The target was a MalT-like TPR region domain-containing protein from Mucilaginibacter sp. PPCGB 2223.

Target sequence: MFFALSADAQWWKKKTVVRLPLLESAKRLSFNFNKTQKTAVTIISDNVKFELSQFGYEIAEAAIMKSLYHTLRFHMYSESIDNFNILIGLYMGQQRYSEAKWYFLQINNLARQKGDDTNIIASLVGLGMVKSEIGDFAQAKDDLNAAVDFAAGRGRLNDVGEIRKKLAIVEHKRSLNIKSDIKYAELLPEDKKN

Starting minibinder sequence: MLKLLDSSSIKEAKEELRKFIDEVIEMIDEFSEDVDNEEFKEMKEALYDLLKLLDATKNPTLIEEIEELAEEAFEKVKELIE

Co-folded model of the target and the binder:
Amino acid sequence: MFFALSADAQWWKKKTVVRLPLLESAKRLSFNFNKTQKTAVTIISDNVKFELSQFGYEIAEAAIMKSLYHTLRFHMYSESIDNFNILIGLYMGQQRYSEAKWYFLQINNLARQKGDDTNIIASLVGLGMVKSEIGDFAQAKDDLNAAVDFAAGRGRLNDVGEIRKKLAIVEHKRSLNIKSDIKYAELLPEDKKN
Amino acid sequence: MLKLLDSSSIKEAKEELRKFIDEVIEMIDEFSEDVDNEEFKEMKEALYDLLKLLDATKNPTLIEEIEELAEEAFEKVKELIE
């Protein structure tokens, strides 16, 4: 019983490894930065959400936060964006829209500092769609229109088309006056009753 | 020189980690056939959740965190079958 140390309580530890040097990842990111992302017309994803078990959400959030603190501390842009997007997916899967909104704002801020047009557009669209879920339809339309203006100003016409489809979805929701039953029950889960 | 900057090493790392996690799940499946164990069900569920994160990430530091969790699961499985 003297050998039942807390270190053994972590049933996940082992040696078969993924060992990617952080420096190599950072160098790769640095060398590719000066290009606009290839004109990916599908940057506008309908679903960035995860459907996990309750325990799965807990371990995923912990893992992502640990990675995120590291990637932010060492200014690893692409990796920080990756962490933000996955974290957003966790919050969206739990209908924690206020948290998802905050992380979309962080992506937008960081992408603007880097001049990353793709993530500027994607985060504005994400903000708009999350605000629509919250019921803030006027603000949602403002964000989506900002995304249209930005994409059009960059000549990204396929992105403009995709954003306008999202605008139509938001306008349809507004006309039906549909409110998702949201986040006031985050502390007390919307608990299926309801 | 350009090979140093290739993202294929990330792809290979994810593929290897996926294989490892699949093997742990298979170990659980083999031993749970004889035992109805709620802990095995929870571990499998967590491992499937880790696979979803692994598929979503391009980030080596998050891949590393997932690998640590998968290794912890493997150690636990070994304890349960001994």

All structures and binding outcomes described here came from computation rather than from experiment.

Round 1 tested E75→Q in helix 3 of the binder, where the glutamate had no lasting contact with the target. For this mutation, the model expected binding to hold roughly level, and the starting design remained the incumbent. The glutamine found no partner either. The pose shifted, separating binder M43 from target W11 and binder L69 and E72 from target W12, which suggested that these tryptophan contacts contributed little.

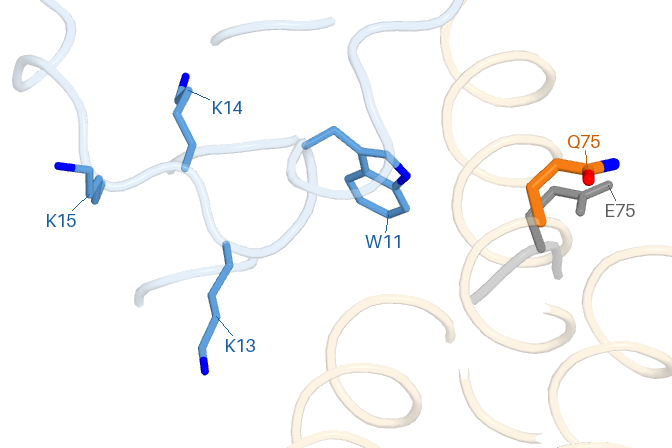
E75→Q, with the old side chain in gray, the new one in orange, and target W11, K13, K14 and K15 in blue. The close-ups each come from a single predicted structure, whose polar contacts are dashed; a bond that most other predictions lack is treated as absent in the text.

Round 2 introduced L53→A in binder helix 2, shortening a leucine that rested against target F50 and A60. Model output indicated severely impaired binding, and the mutation was dropped. The variant could not be placed reliably on the target. A methyl group probably could not fill the hydrophobic space that the leucine had occupied.

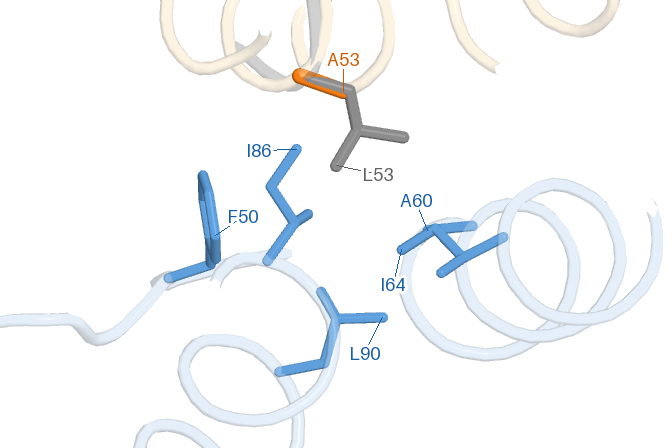
L53→A, overlaid on the earlier pose, with target F50, A60, I64, I86 and L90.

In round 3, N59→F changed the loop between binder helices 2 and 3. The asparagine hydrogen-bonded to target S67 and N83 and lay against E79 and D82. The mutation was predicted to be strongly unfavorable for binding and was not kept. No dependable pose emerged. Phenylalanine presumably brought too much bulk to this polar site, with no side-chain hydrogen bonds to offer in return.

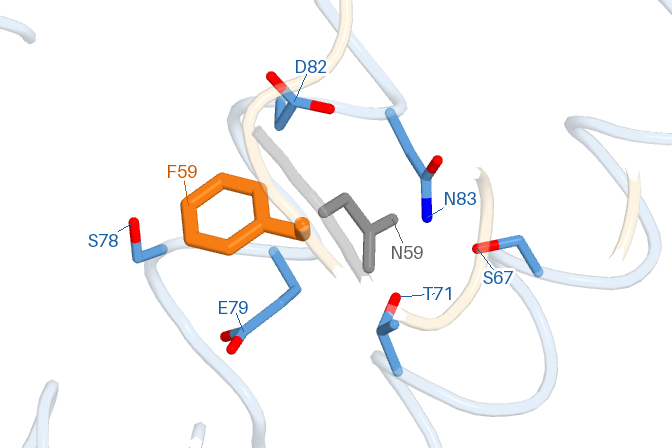
N59→F, overlaid on the earlier pose, with target S67, E79, D82 and N83.

Round 4 made L4→V in a loop near the binder's N terminus, which had no regular contact with the target. The variant showed essentially unchanged predicted binding and did not replace the incumbent. Valine also stayed out of the interface. The pose moved and shed the same tryptophan contacts as in round 1, again at no evident cost.

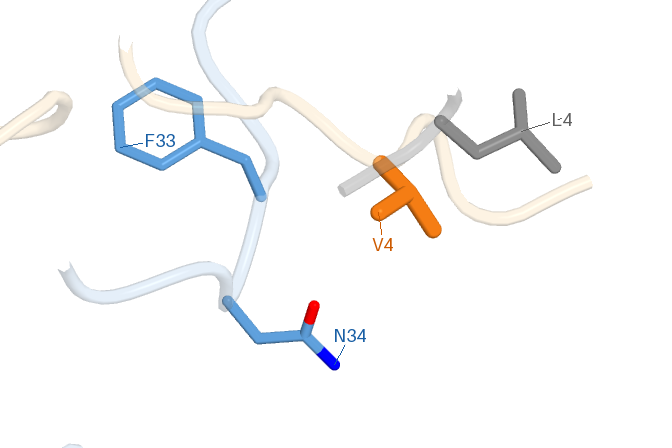
L4→V, with the old binder overlaid on the new pose, beside target F33 and N34.

Round 5 tested D49→E in binder helix 2. The aspartate touched target L52 and G56 and hydrogen-bonded to both the backbone and the side chain of target S53. With this mutation, the binder was predicted to rank far below the incumbent, which was retained. Its placement on the target became uncertain. Because the charge was preserved, the likely problem was reach: an extra methylene could carry the carboxylate out of register with S53.

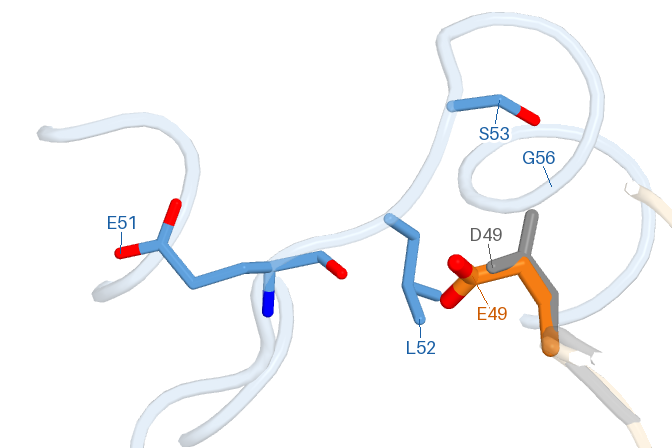
D49→E, overlaid on the earlier pose, with target E51, L52, S53 and G56.

In round 6, E71→S replaced a glutamate in binder helix 3 that only grazed target T16. The model expected binding to stay about the same, and the incumbent stood. In the shifted pose, serine made no persistent contact, so the glancing one it replaced had probably mattered little.

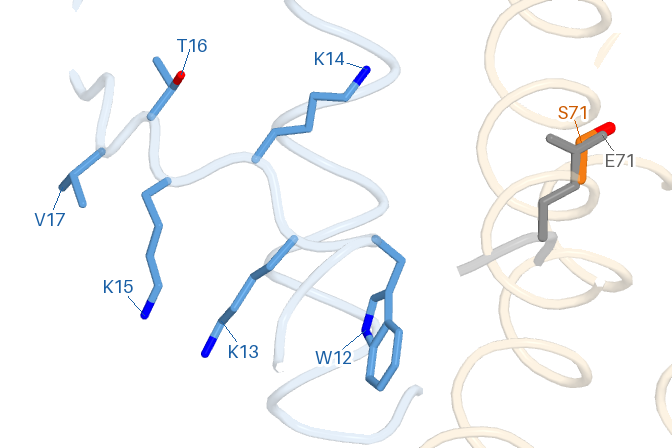
E71→S beside target residues W12 through V17.

Round 7 introduced L50→Q in binder helix 2, where the leucine leaned on target I59. Model output indicated largely unaltered binding, and the mutation was not adopted. Glutamine did not engage the target. As the pose moved, binder M43, A46 and D49 lost contact with target W11, F55 and G56, respectively, while binder M27 reached target W12 and binder L69 reached target I59. These new contacts may have offset the losses.

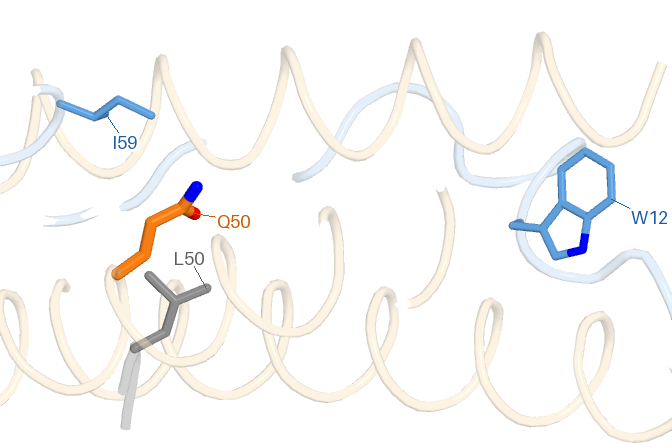
L50→Q with target W12 and I59.

Round 8 made T57→V in the loop after binder helix 2, where the threonine hydrogen-bonded to target D82. The mutation was predicted to be favorable for binding, and the variant became the incumbent. Valine, similar in shape but with a methyl in place of the hydroxyl, settled against target I86. In the adjusted pose, target D82 gained packing from binder K58 and hydrogen bonds from binder N59, while the tryptophan contacts lost in round 1 disappeared again. The loop probably benefited from adding a nonpolar contact while still supplying D82 with polar partners.

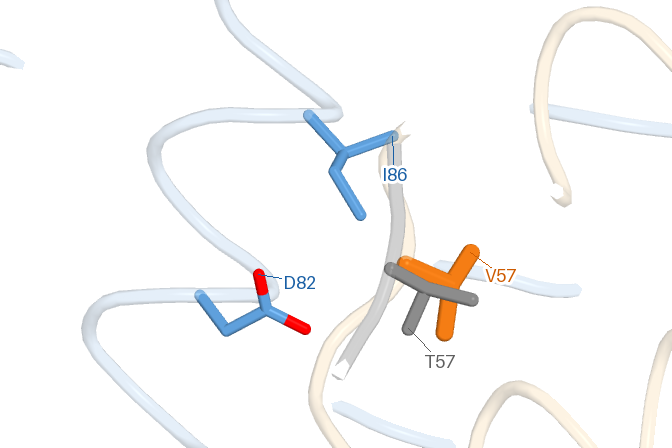
T57→V with target D82 and I86.

Round 9 combined A56→L and N59→Q. Binder A56, at the end of helix 2, touched target F50, while binder N59 hydrogen-bonded to target S67, D82 and N83 and lay against E79. The variant showed sharply reduced predicted binding and was discarded. Leucine still met F50, and glutamine kept S67, N83 and E79 but lost D82. The shifted pose also parted binder L50, L53 and V57 from target I59, F50 and I86, respectively. Either larger side chain could have pushed the surfaces out of alignment.

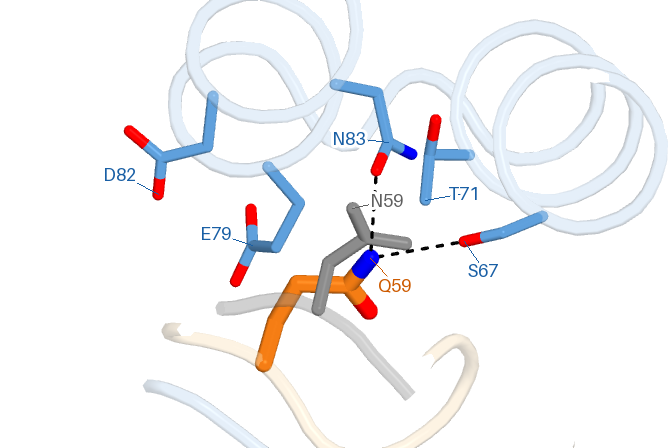
N59→Q with target S67, T71, E79, D82 and N83.

Round 10 tested V57→M at the binder loop position that rested on target I86. With methionine there, the binder was predicted to rank below the incumbent, so valine stayed. The new side chain only brushed I86, and packing was lost between binder N59 and target D82 and between binder L62 and target A63. A long, flexible side chain apparently fitted this spot less well than a compact one.

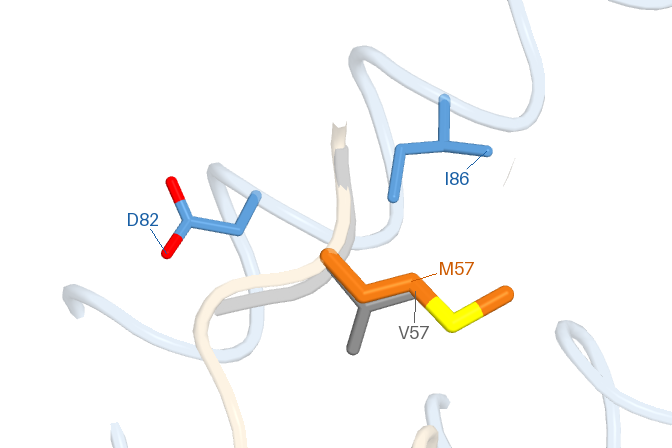
V57→M with target D82 and I86.

In round 11, I63→A replaced an isoleucine in binder helix 3 that made marginal contact with target L20. The model expected binding to fall, and the mutation was set aside. Alanine had no stable target partner. The binder moved, gaining helix 3 contacts with target W11 and L5 but losing the contact of V57 with target I86 and the hydrogen bonds from the K58 backbone to target D82 and from N59 to target S67. The isoleucine may have helped hold the neighboring loop in position.

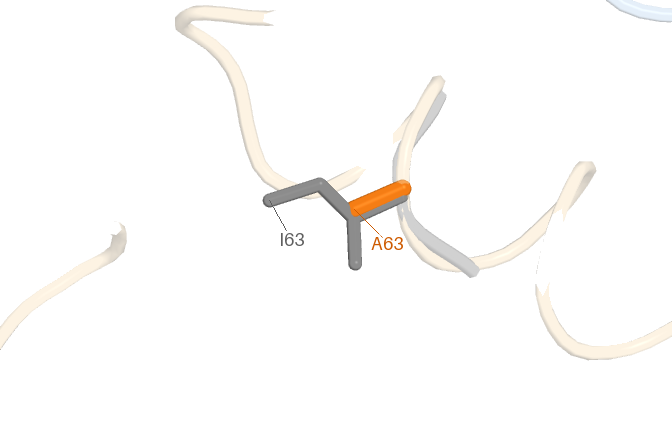
I63→A, with the old binder overlaid on the new pose and no target residue near enough to draw.

Round 12 paired L17→Y with V57→I. Binder L17, in helix 1, had no consistent target contact, whereas V57 lay against target I86. Model output indicated greatly impaired binding, and neither mutation was kept. No trustworthy pose was available to explain the result. Tyrosine might have disturbed the binder's fold, or isoleucine might have crowded the loop, but the two effects could not be separated.

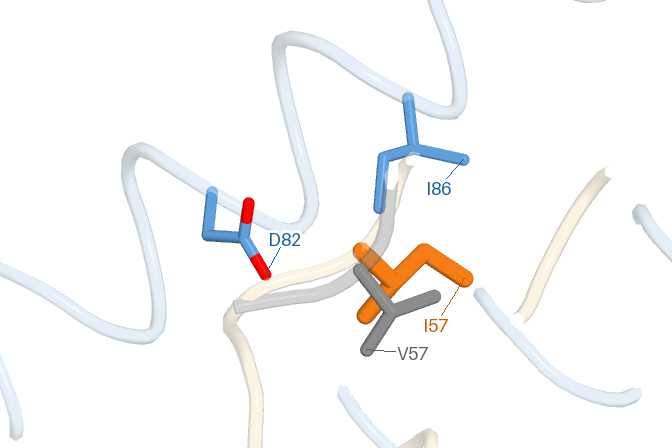
V57→I, overlaid on the earlier pose, with target D82 and I86.

Round 13 introduced A13→Y and E65→Y. In binder helix 1, A13 touched target L20; in helix 3, E65 lay against target A63 and K66 and formed a salt bridge with the lysine. The pair was predicted to be highly unfavorable for binding and was rejected. The complex could not be modelled with confidence. Loss of the charge pair and crowding by either aromatic ring were all plausible causes.

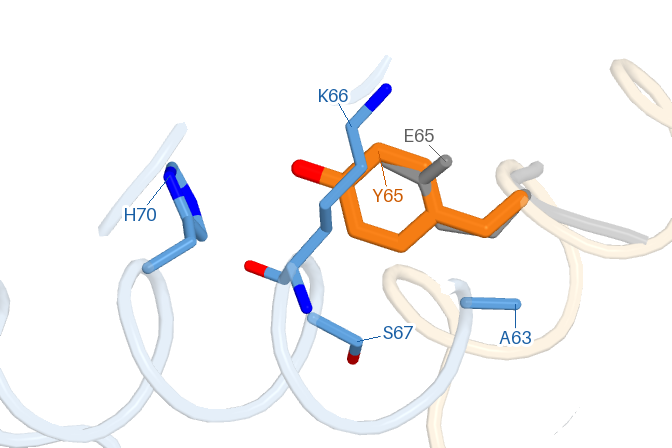
E65→Y, overlaid on the earlier pose, with target A63, K66, S67 and H70.

Round 14 combined L4→S, at a binder position outside the interface, with I63→A, at the isoleucine that skimmed target L20. The variant showed reduced predicted binding, leaving the incumbent in place. Neither new residue engaged the target. In the altered pose, binder V57 left target I86, and binder K58 and N59 lost their backbone hydrogen bonds to target D82. This resembled I63→A alone, suggesting that the serine did little to change its effect.

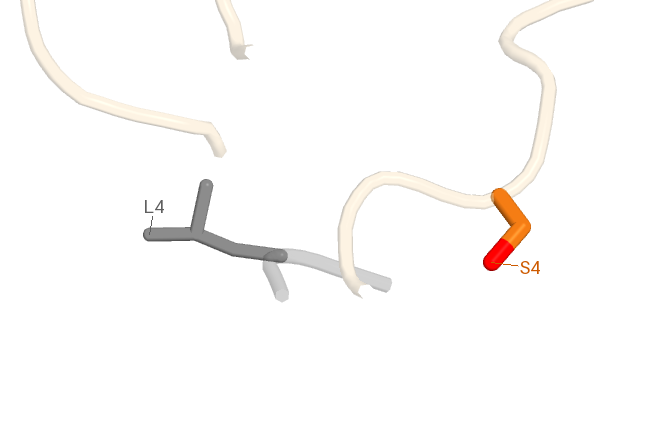
L4→S, with the old binder overlaid on the new pose and no target residue within drawing range.

Round 15 made E16→I in binder helix 1 and E67→I in helix 3. Neither glutamate held a lasting target contact in the incumbent. With both mutations, the binder was predicted to rank below the incumbent, and they were dropped. The isoleucines gained no partners, and the pose shifted with loss of the hydrogen bond from binder N59 to target S67. The contacts offered no clear explanation for the decline.

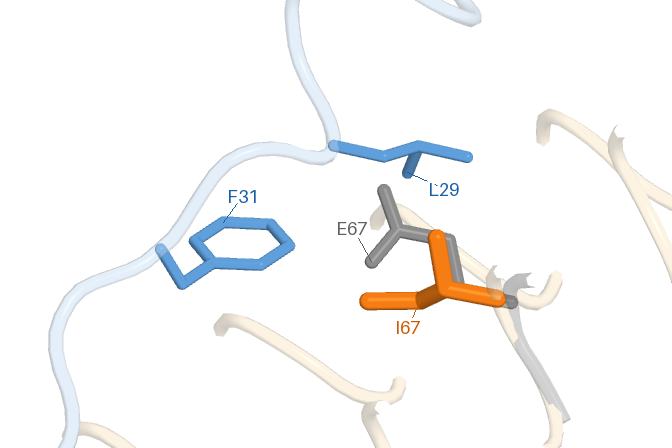
E67→I, with the old binder overlaid on the new pose, beside target L29 and F31.

Round 16 paired L4→S with T61→V. Binder L4 had no regular target partner, while T61, early in helix 3, hydrogen-bonded to target S67 and touched H70 and T71. For this pair, the model expected binding to rise, and both mutations joined T57→V in the new incumbent. Serine stayed out of the interface, while valine nestled against target S67, H70, T71 and M76. The pose shifted, and target S67 lost its hydrogen bonds from binder positions 59 and 61. Broader nonpolar packing may have outweighed those losses, although neither mutation was tested alone.

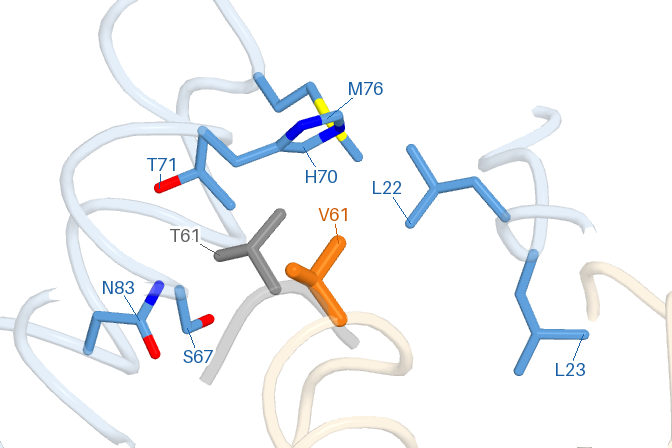
T61→V with target L22, L23, S67, H70, T71, M76 and N83.

Round 17 tested A46→L in binder helix 2, where the alanine contacted target F55. Model output indicated nearly unaltered binding, and the incumbent was retained. In the shifted pose, leucine met target I59 instead of F55, and binder L62 lost contact with target A63. The added bulk seemed to exchange contacts without a net benefit.

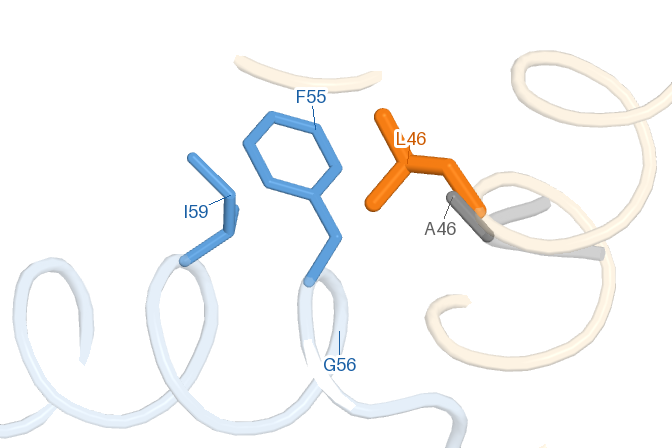
A46→L, with the old binder overlaid on the new pose, beside target F55, G56 and I59.

In round 18, E42→Q neutralized a glutamate in binder helix 2 that had no sustained target contact. The mutation was predicted to have no appreciable effect on binding and was not carried forward. The pose moved, bringing the glutamine against target F55 and binder E45 against target S53. These contacts were probably too peripheral to matter.

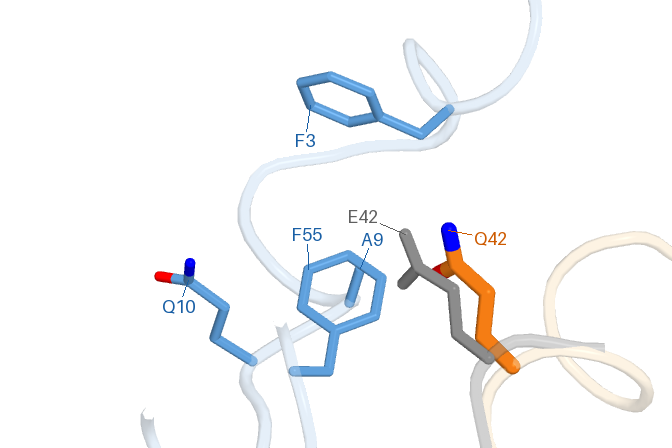
E42→Q with target F3, A9, Q10 and F55.

The best design overall was the round 16 variant, carrying L4→S, T57→V and T61→V. It ranked far above the starting design in predicted binding, and its interface was modelled with confidence.

Final minibinder sequence: MLKSLDSSSIKEAKEELRKFIDEVIEMIDEFSEDVDNEEFKEMKEALYDLLKLLDAVKNPVLIEEIEELAEEAFEKVKELIE

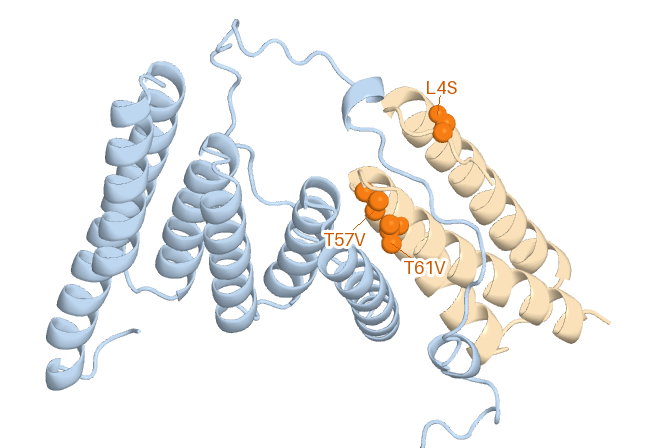
The whole final complex, with the target in pale blue, the binder in pale orange, and the side chains changed by L4→S, T57→V and T61→V as orange spheres.

Taken together, the predictions favored a binder that met this target through the end of helix 2, the following loop and the start of helix 3. In helix 2, they favored a short acidic side chain at position 49, where aspartate hydrogen-bonded to target S53, and a substantial aliphatic one at 53, where leucine covered target F50 and A60. In the loop, they favored the small polar asparagine at 59, which bonded to target D82 and N83 while the K58 backbone also held D82. Valine was preferred to threonine or methionine at 57, although its contact with target I86 was not a steady feature of the final model.

In helix 3, the favored design placed valine at 61 against target S67, H70, T71 and M76, a choice supported only in combination with L4→S. Binder L62, never varied, covered target A63, I64, S67 and I86, and binder E65 and E68 formed salt bridges with target K66. Isoleucine was preferred to alanine at 63 despite its scant target contact.

The predictions argued against shrinking binder positions 53 or 63, lengthening 49, or placing a long side chain at 57 or an aromatic ring at 59. Added bulk at 56, glutamine at 59, isoleucine at 57 and tyrosine at 65 were also suspect, though each appeared only in a double mutant. The single mutations tried at 4, 42, 46, 50, 71 and 75 made little predicted difference, and contacts with target W11 and W12 appeared dispensable.